# Minibinder variants against a bacterial MoaD/ThiS family protein

Target sequence: MSVKIHLSSHVRSYTGGRAQVEAEGGTLGDVMADLERRYPGIRFRVIDEQDRIRAHMNFFVGGVLARDLGQRIRPGDEVFILGALSGG

Starting binder: NPEVAAMGPAERARAIRDTTNEIEAVKALIRFVQRLLAAPPPASGRGIRGRKRSLRIMRRLLRDDQRWLADLLA

In silico complex, binder last:
Amino acid sequence: MSVKIHLSSHVRSYTGGRAQVEAEGGTLGDVMADLERRYPGIRFRVIDEQDRIRAHMNFFVGGVLARDLGQRIRPGDEVFILGALSGG
Amino acid sequence: NPEVAAMGPAERARAIRDTTNEIEAVKALIRFVQRLLAAPPPASGRGIRGRKRSLRIMRRLLRDDQRWLADLLA
């Protein structure tokens, strides 16, 4: 199932500057694995070694904040990967 | 702001551009969720409470981004 993913500017360096990309998956974890195959390095930028969303990142699925990578992706959902931009 | 003061001109220019783009993305997401909440509720009611909660978070993110942009432009 293909899902549109909107990227904050901090993440766009991994996609050649693309603000929107597509990936496949039934959960957020599946989507991020597919994104990593397409754009190496993007997963670690936003997800830590313990498979947790990094504290400064916010993932929204279907307009709802995702708590973890088990978040299901339903048909018609879009994903927003946003980051806190303030350094302090 | 000490972080801004430590930035070179090129770094600051990139940060302004990136922060401006992030603000527009968050505004677009807020508008999208507001439209979902304004439509007749789905029969299941699924997602309504989560979207309202997430909208509060999105507004906080927007406020923080706007403050950061103001610091970058000062």

All structures and binding outcomes described here are computed predictions, not laboratory measurements.

## 1. V33->M

V33->M, in the binder's second helix, ranks lower than the starting design, which remains the baseline. Either side chain rests against target G63, but with methionine, binder R51 loses its hydrogen bond to the target G62 backbone, and packing on target V64 and S86 lapses. The longer side chain may crowd the glycine loop.

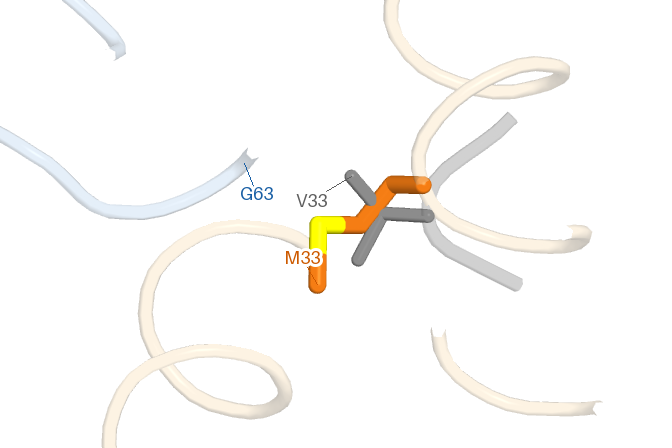
V33->M beside target G63, with the old side chain gray, the new one orange and the target blue. Dashes in these pictures mark polar contacts in a single prediction; the text follows the consensus of the predictions, so the two can differ.

## 2. L61->T

L61->T, in the binder's third helix, comes out behind in the prediction. Leucine covers target strand residues N58 and F60, whereas threonine makes no lasting contact, probably because it is too short and polar for this patch. Binder E22 also loses its hydrogen bond to the target G83 backbone.

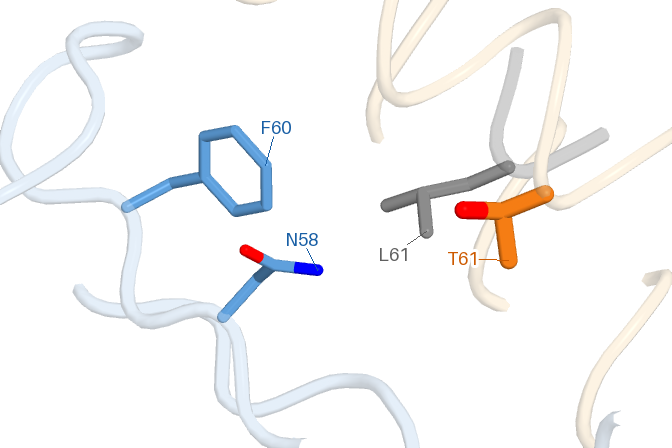
L61->T with target N58 and F60.

## 3. F32->Y

F32->Y, in the binder's second helix, ranks far higher and becomes the baseline. Phenylalanine has no stable partner, while tyrosine lies against target G62, E78 and F80 and hydrogen-bonds to the E78 backbone. The added hydroxyl plausibly anchors the ring where it can pack. Binder E22 also gains a hydrogen bond to target S8.

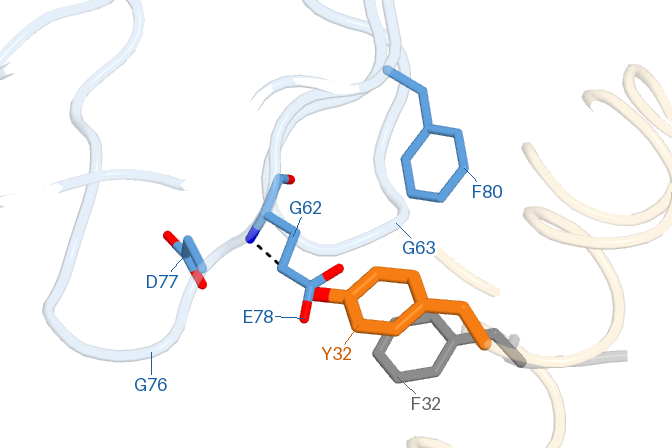
F32->Y among target G62, E78, F80 and their neighbors.

## 4. S54->I

With S54->I in its third helix, the binder ranks lower. Serine touches target F60 and V64 and hydrogen-bonds to the L65 backbone; isoleucine keeps only F60. New packing appears elsewhere, but binder E22 loses its bonds to target S8 and G83. Extra hydrophobic bulk seems a poor exchange for serine's polar contact.

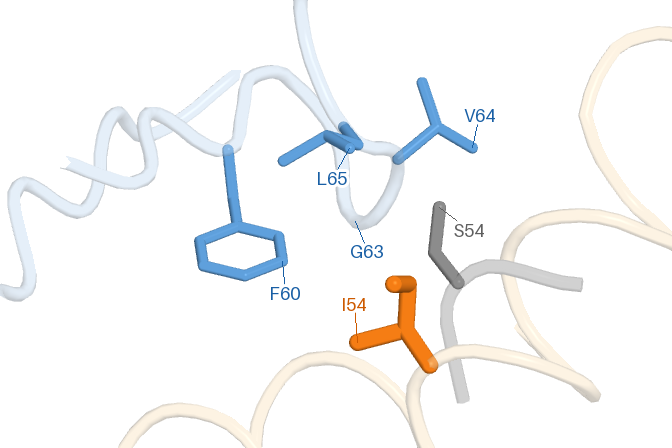
S54->I with target F60, G63, V64 and L65.

## 5. W68->Y

The binder substitution W68->Y, in the third helix, ranks level with the baseline and is not kept. Contact shifts from target S86 to the adjacent L85, suggesting that this loop accommodates either aromatic ring.

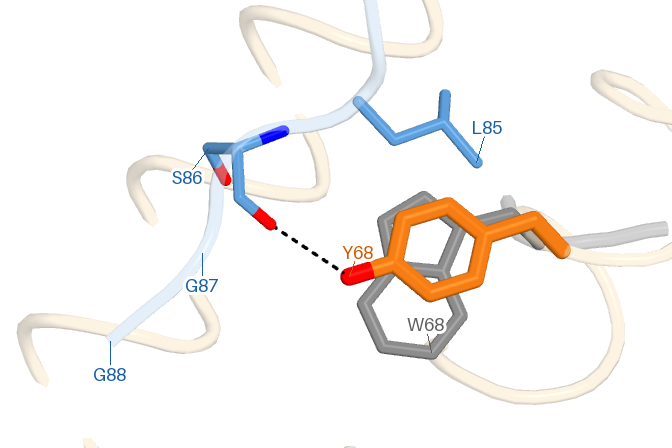
W68->Y beside target residues L85 through G88.

## 6. V33->W

V33->W, in the binder's second helix, falls far behind in the prediction. Tryptophan still meets target G63, but binder R51 loses its hold on target G62 and G63. Methionine also disturbs R51, and the larger ring costs more, which points to limited room at position 33.

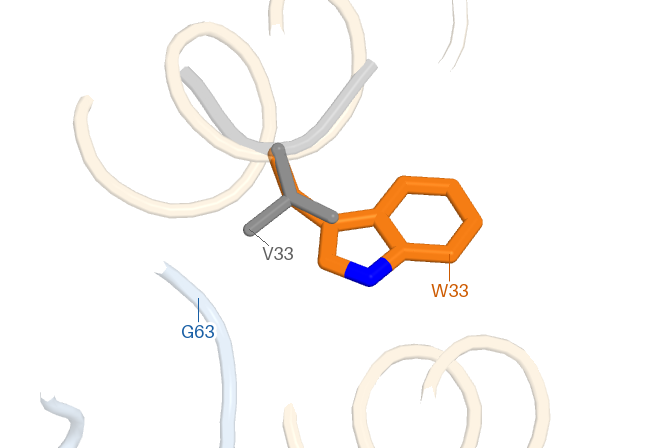
V33->W next to target G63.

## 7. S54->A

S54->A, in the binder's third helix, ranks lower than the baseline. Alanine retains target F60 but gives up V64 and the hydrogen bond to the L65 backbone. Since both a larger and a smaller nonpolar residue lose these contacts, serine's hydroxyl is probably what matters.

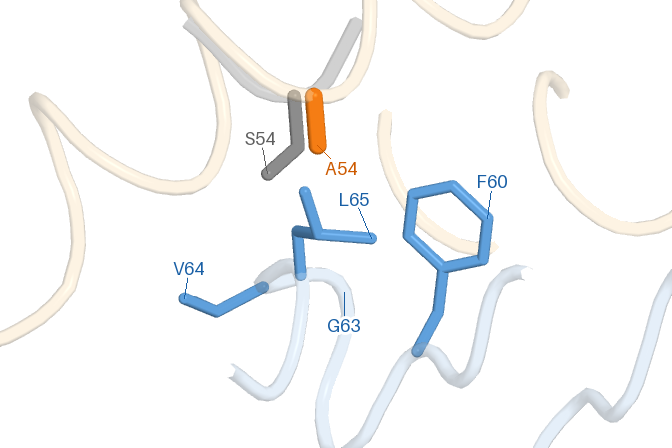
S54->A with target F60, G63, V64 and L65.

## 8. E3->D

E3->D, in the binder's first helix, leaves the ranking essentially unchanged, and E3 stays. Glutamate only grazes target G87 and G88, and the shorter aspartate has no persistent contact. There appears to be little to lose at this edge of the interface.

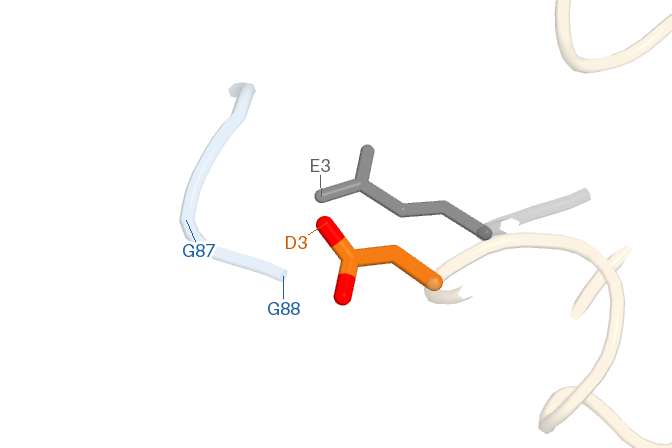
E3->D near target G87 and G88.

## 9. M58->L

The variant with M58->L in the binder's third helix comes out about even and is not carried forward. Leucine keeps methionine's contact with target F60 but loses G63, while binder S54 trades packing on target V64 for a hydrogen bond to the G63 backbone. Either hydrophobic side chain seems adequate beside the F60 ring.

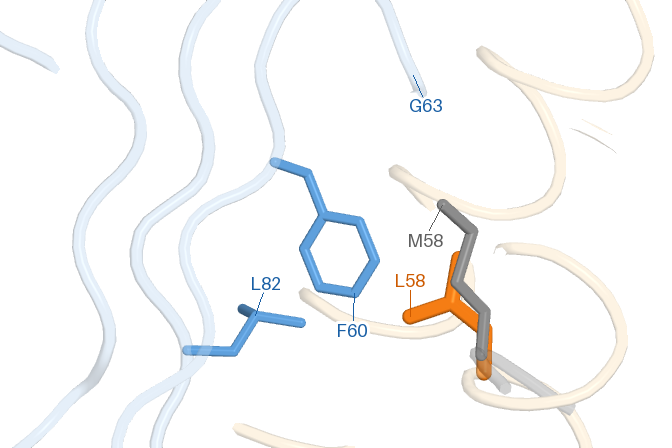
M58->L with target F60, G63 and L82.

## 10. Y32->N

Y32->N, in the binder's second helix, ranks lower. Tyrosine's packing against target G62, E78 and F80 disappears, along with its bond to the E78 backbone. Asparagine can form hydrogen bonds too, but it likely lacks the reach and broad surface this site favors.

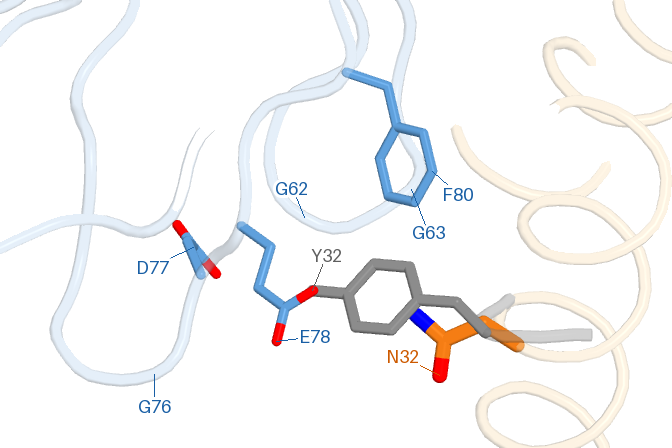
Y32->N among target G62, E78, F80 and their neighbors.

## 11. E22->R

E22->R, a charge reversal in the binder's second helix, comes out behind in the prediction. Arginine preserves the bond to the target G83 backbone and the contact with L85, but loses the S8 hydrogen bond and L82 packing. A carboxylate, which accepts hydrogen bonds, may suit S8 better than arginine's long donor side chain.

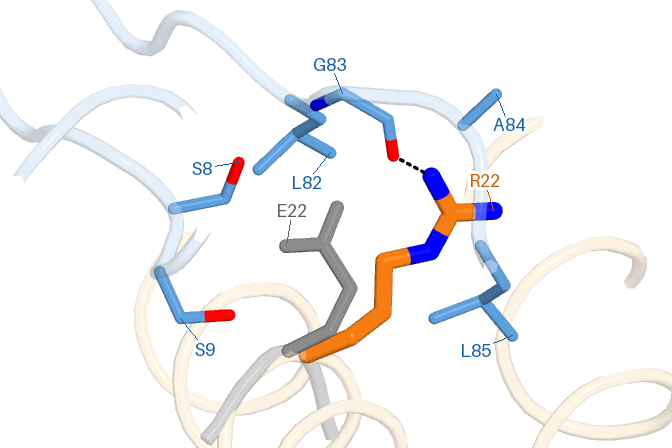
E22->R with target S8, S9 and L82 through L85.

## 12. L29->I

With L29->I in its second helix, the binder ranks far lower. Isoleucine keeps leucine's contacts with target F60 and F80 and adds L82. However, binder Y32, a helical turn away, loses target G62 and its bond to the E78 backbone, and binder E22 loses its bond to target S8. Branching close to the backbone may push these anchors out of position.

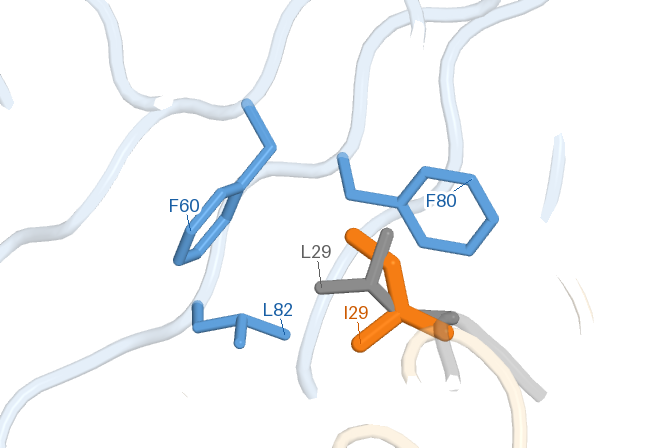
L29->I facing target F60, F80 and L82.

## 13. R51->Q

R51->Q, in the binder's third helix, roughly ties with the baseline, so R51 stays. Glutamine loses the packing on target G63 but still hydrogen-bonds to the G62 backbone. That bond appears to matter more than the positive charge.

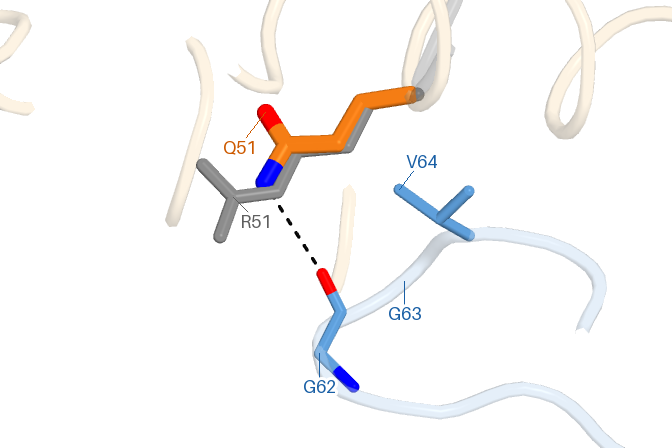
R51->Q beside target G62, G63 and V64.

## 14. T19->I

T19->I, in the binder's second helix, makes no clear difference to the ranking and is not kept. Threonine sits against target L85, whereas isoleucine only brushes A84. Binder E22 also loses its L85 contact, so this packing seems to contribute little.

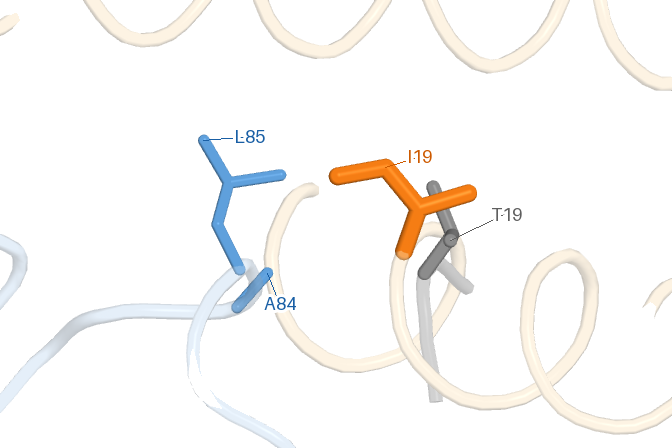
T19->I near target A84 and L85.

## 15. T19->W

T19->W, at the same binder position, ranks about level, and the baseline retains threonine. Tryptophan leans on target A84 instead of L85, with packing gained and lost elsewhere. Such different side chains ranking alike suggests a permissive position.

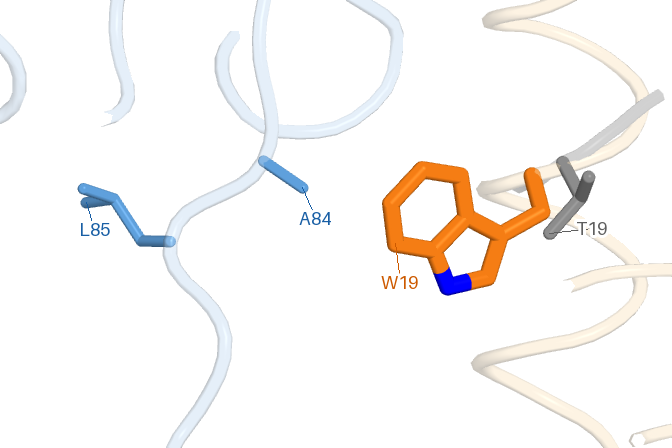
T19->W near target A84 and L85.

## 16. N21->W

N21->W, in the binder's second helix, comes out ahead in the prediction and joins Y32 in the baseline. Asparagine scarcely reaches target S9 and R12; tryptophan packs against both and G17, and a backbone hydrogen bond to R12 forms. Binder E24 also gains a salt bridge with R12, and binder A25 meets target S8. The broad indole ring plausibly steadies the arginine side chain.

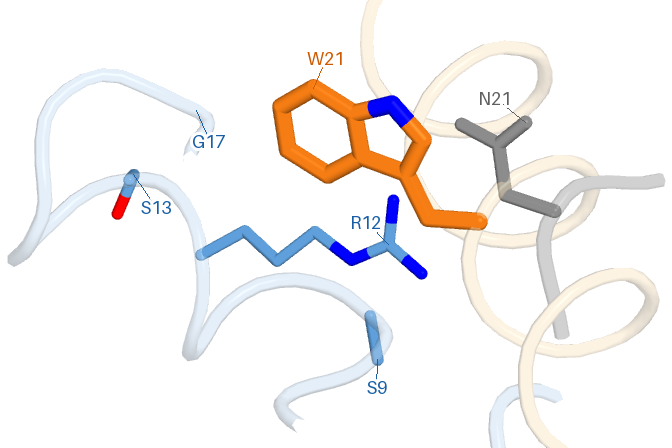
N21->W with target S9, R12, S13 and G17.

## 17. L29->G

L29->G, in the binder's second helix, ranks higher and is carried forward. Leucine's packing on target F60 and F80 shrinks to a glancing contact with F80. Binder D18 and E22 gain backbone hydrogen bonds with target S9, although D18 and W21 shed some packing.

Removing the side chain may let the helix settle, consistent with crowding by isoleucine. Still, glycine usually destabilizes helices, and the contacts do not fully explain the gain.

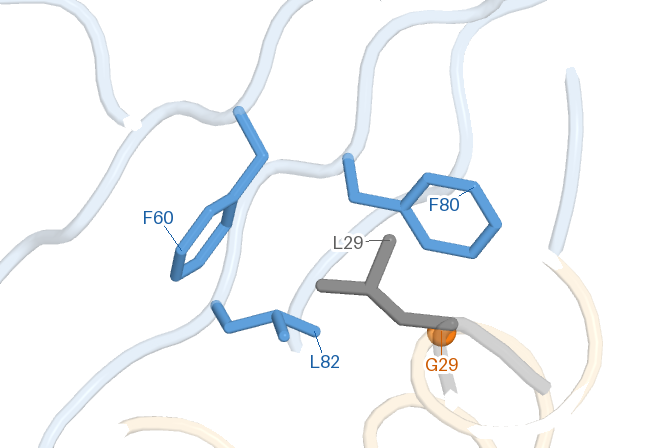
L29->G facing target F60, F80 and L82.

## The resulting design

The best design overall combines F32->Y, N21->W and L29->G. It ranks far higher than the start, and its interface is predicted with confidence.

Final binder: NPEVAAMGPAERARAIRDTTWEIEAVKAGIRYVQRLLAAPPPASGRGIRGRKRSLRIMRRLLRDDQRWLADLLA

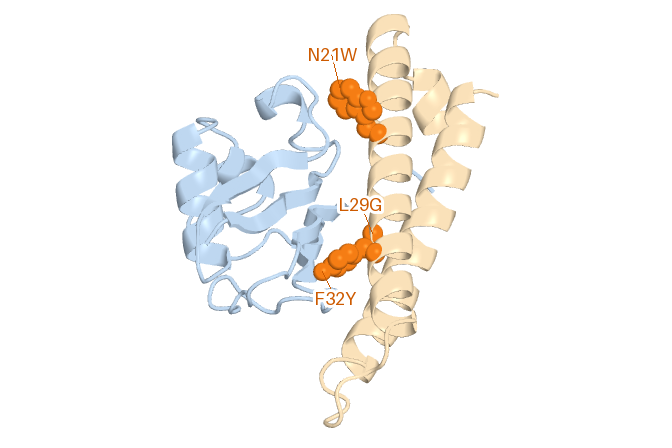
The final complex, with the target pale blue, the binder pale orange and the substituted positions as orange spheres.

## What this target wants from a binder

On the binder's second helix, the predictions favor aromatic residues at two sites: tyrosine at 32, bonded to the target E78 backbone, and tryptophan at 21, against target S9 and R12. Glutamate is preferred to arginine at 22, where it links target S8, S9 and G83. Glycine ranks best of the residues tried at 29, though it is tested only alongside W21 and Y32.

On the third helix, they favor serine at 54 for its bond to the target L65 backbone, and hydrophobic side chains at 58 and 61. The evidence for L61 comes from the starting design, as it makes no steady contact in the final one. Either hydrogen-bond donor tried serves at 51, as does either aromatic at 68, and binder positions 3 and 19 look tolerant.

The predictions disfavor bulk at binder position 33, isoleucine at 29, nonpolar replacements at 54, and short polar residues at 32 or 61. Added packing is best judged by whether the surrounding hydrogen bonds to the target backbone survive it.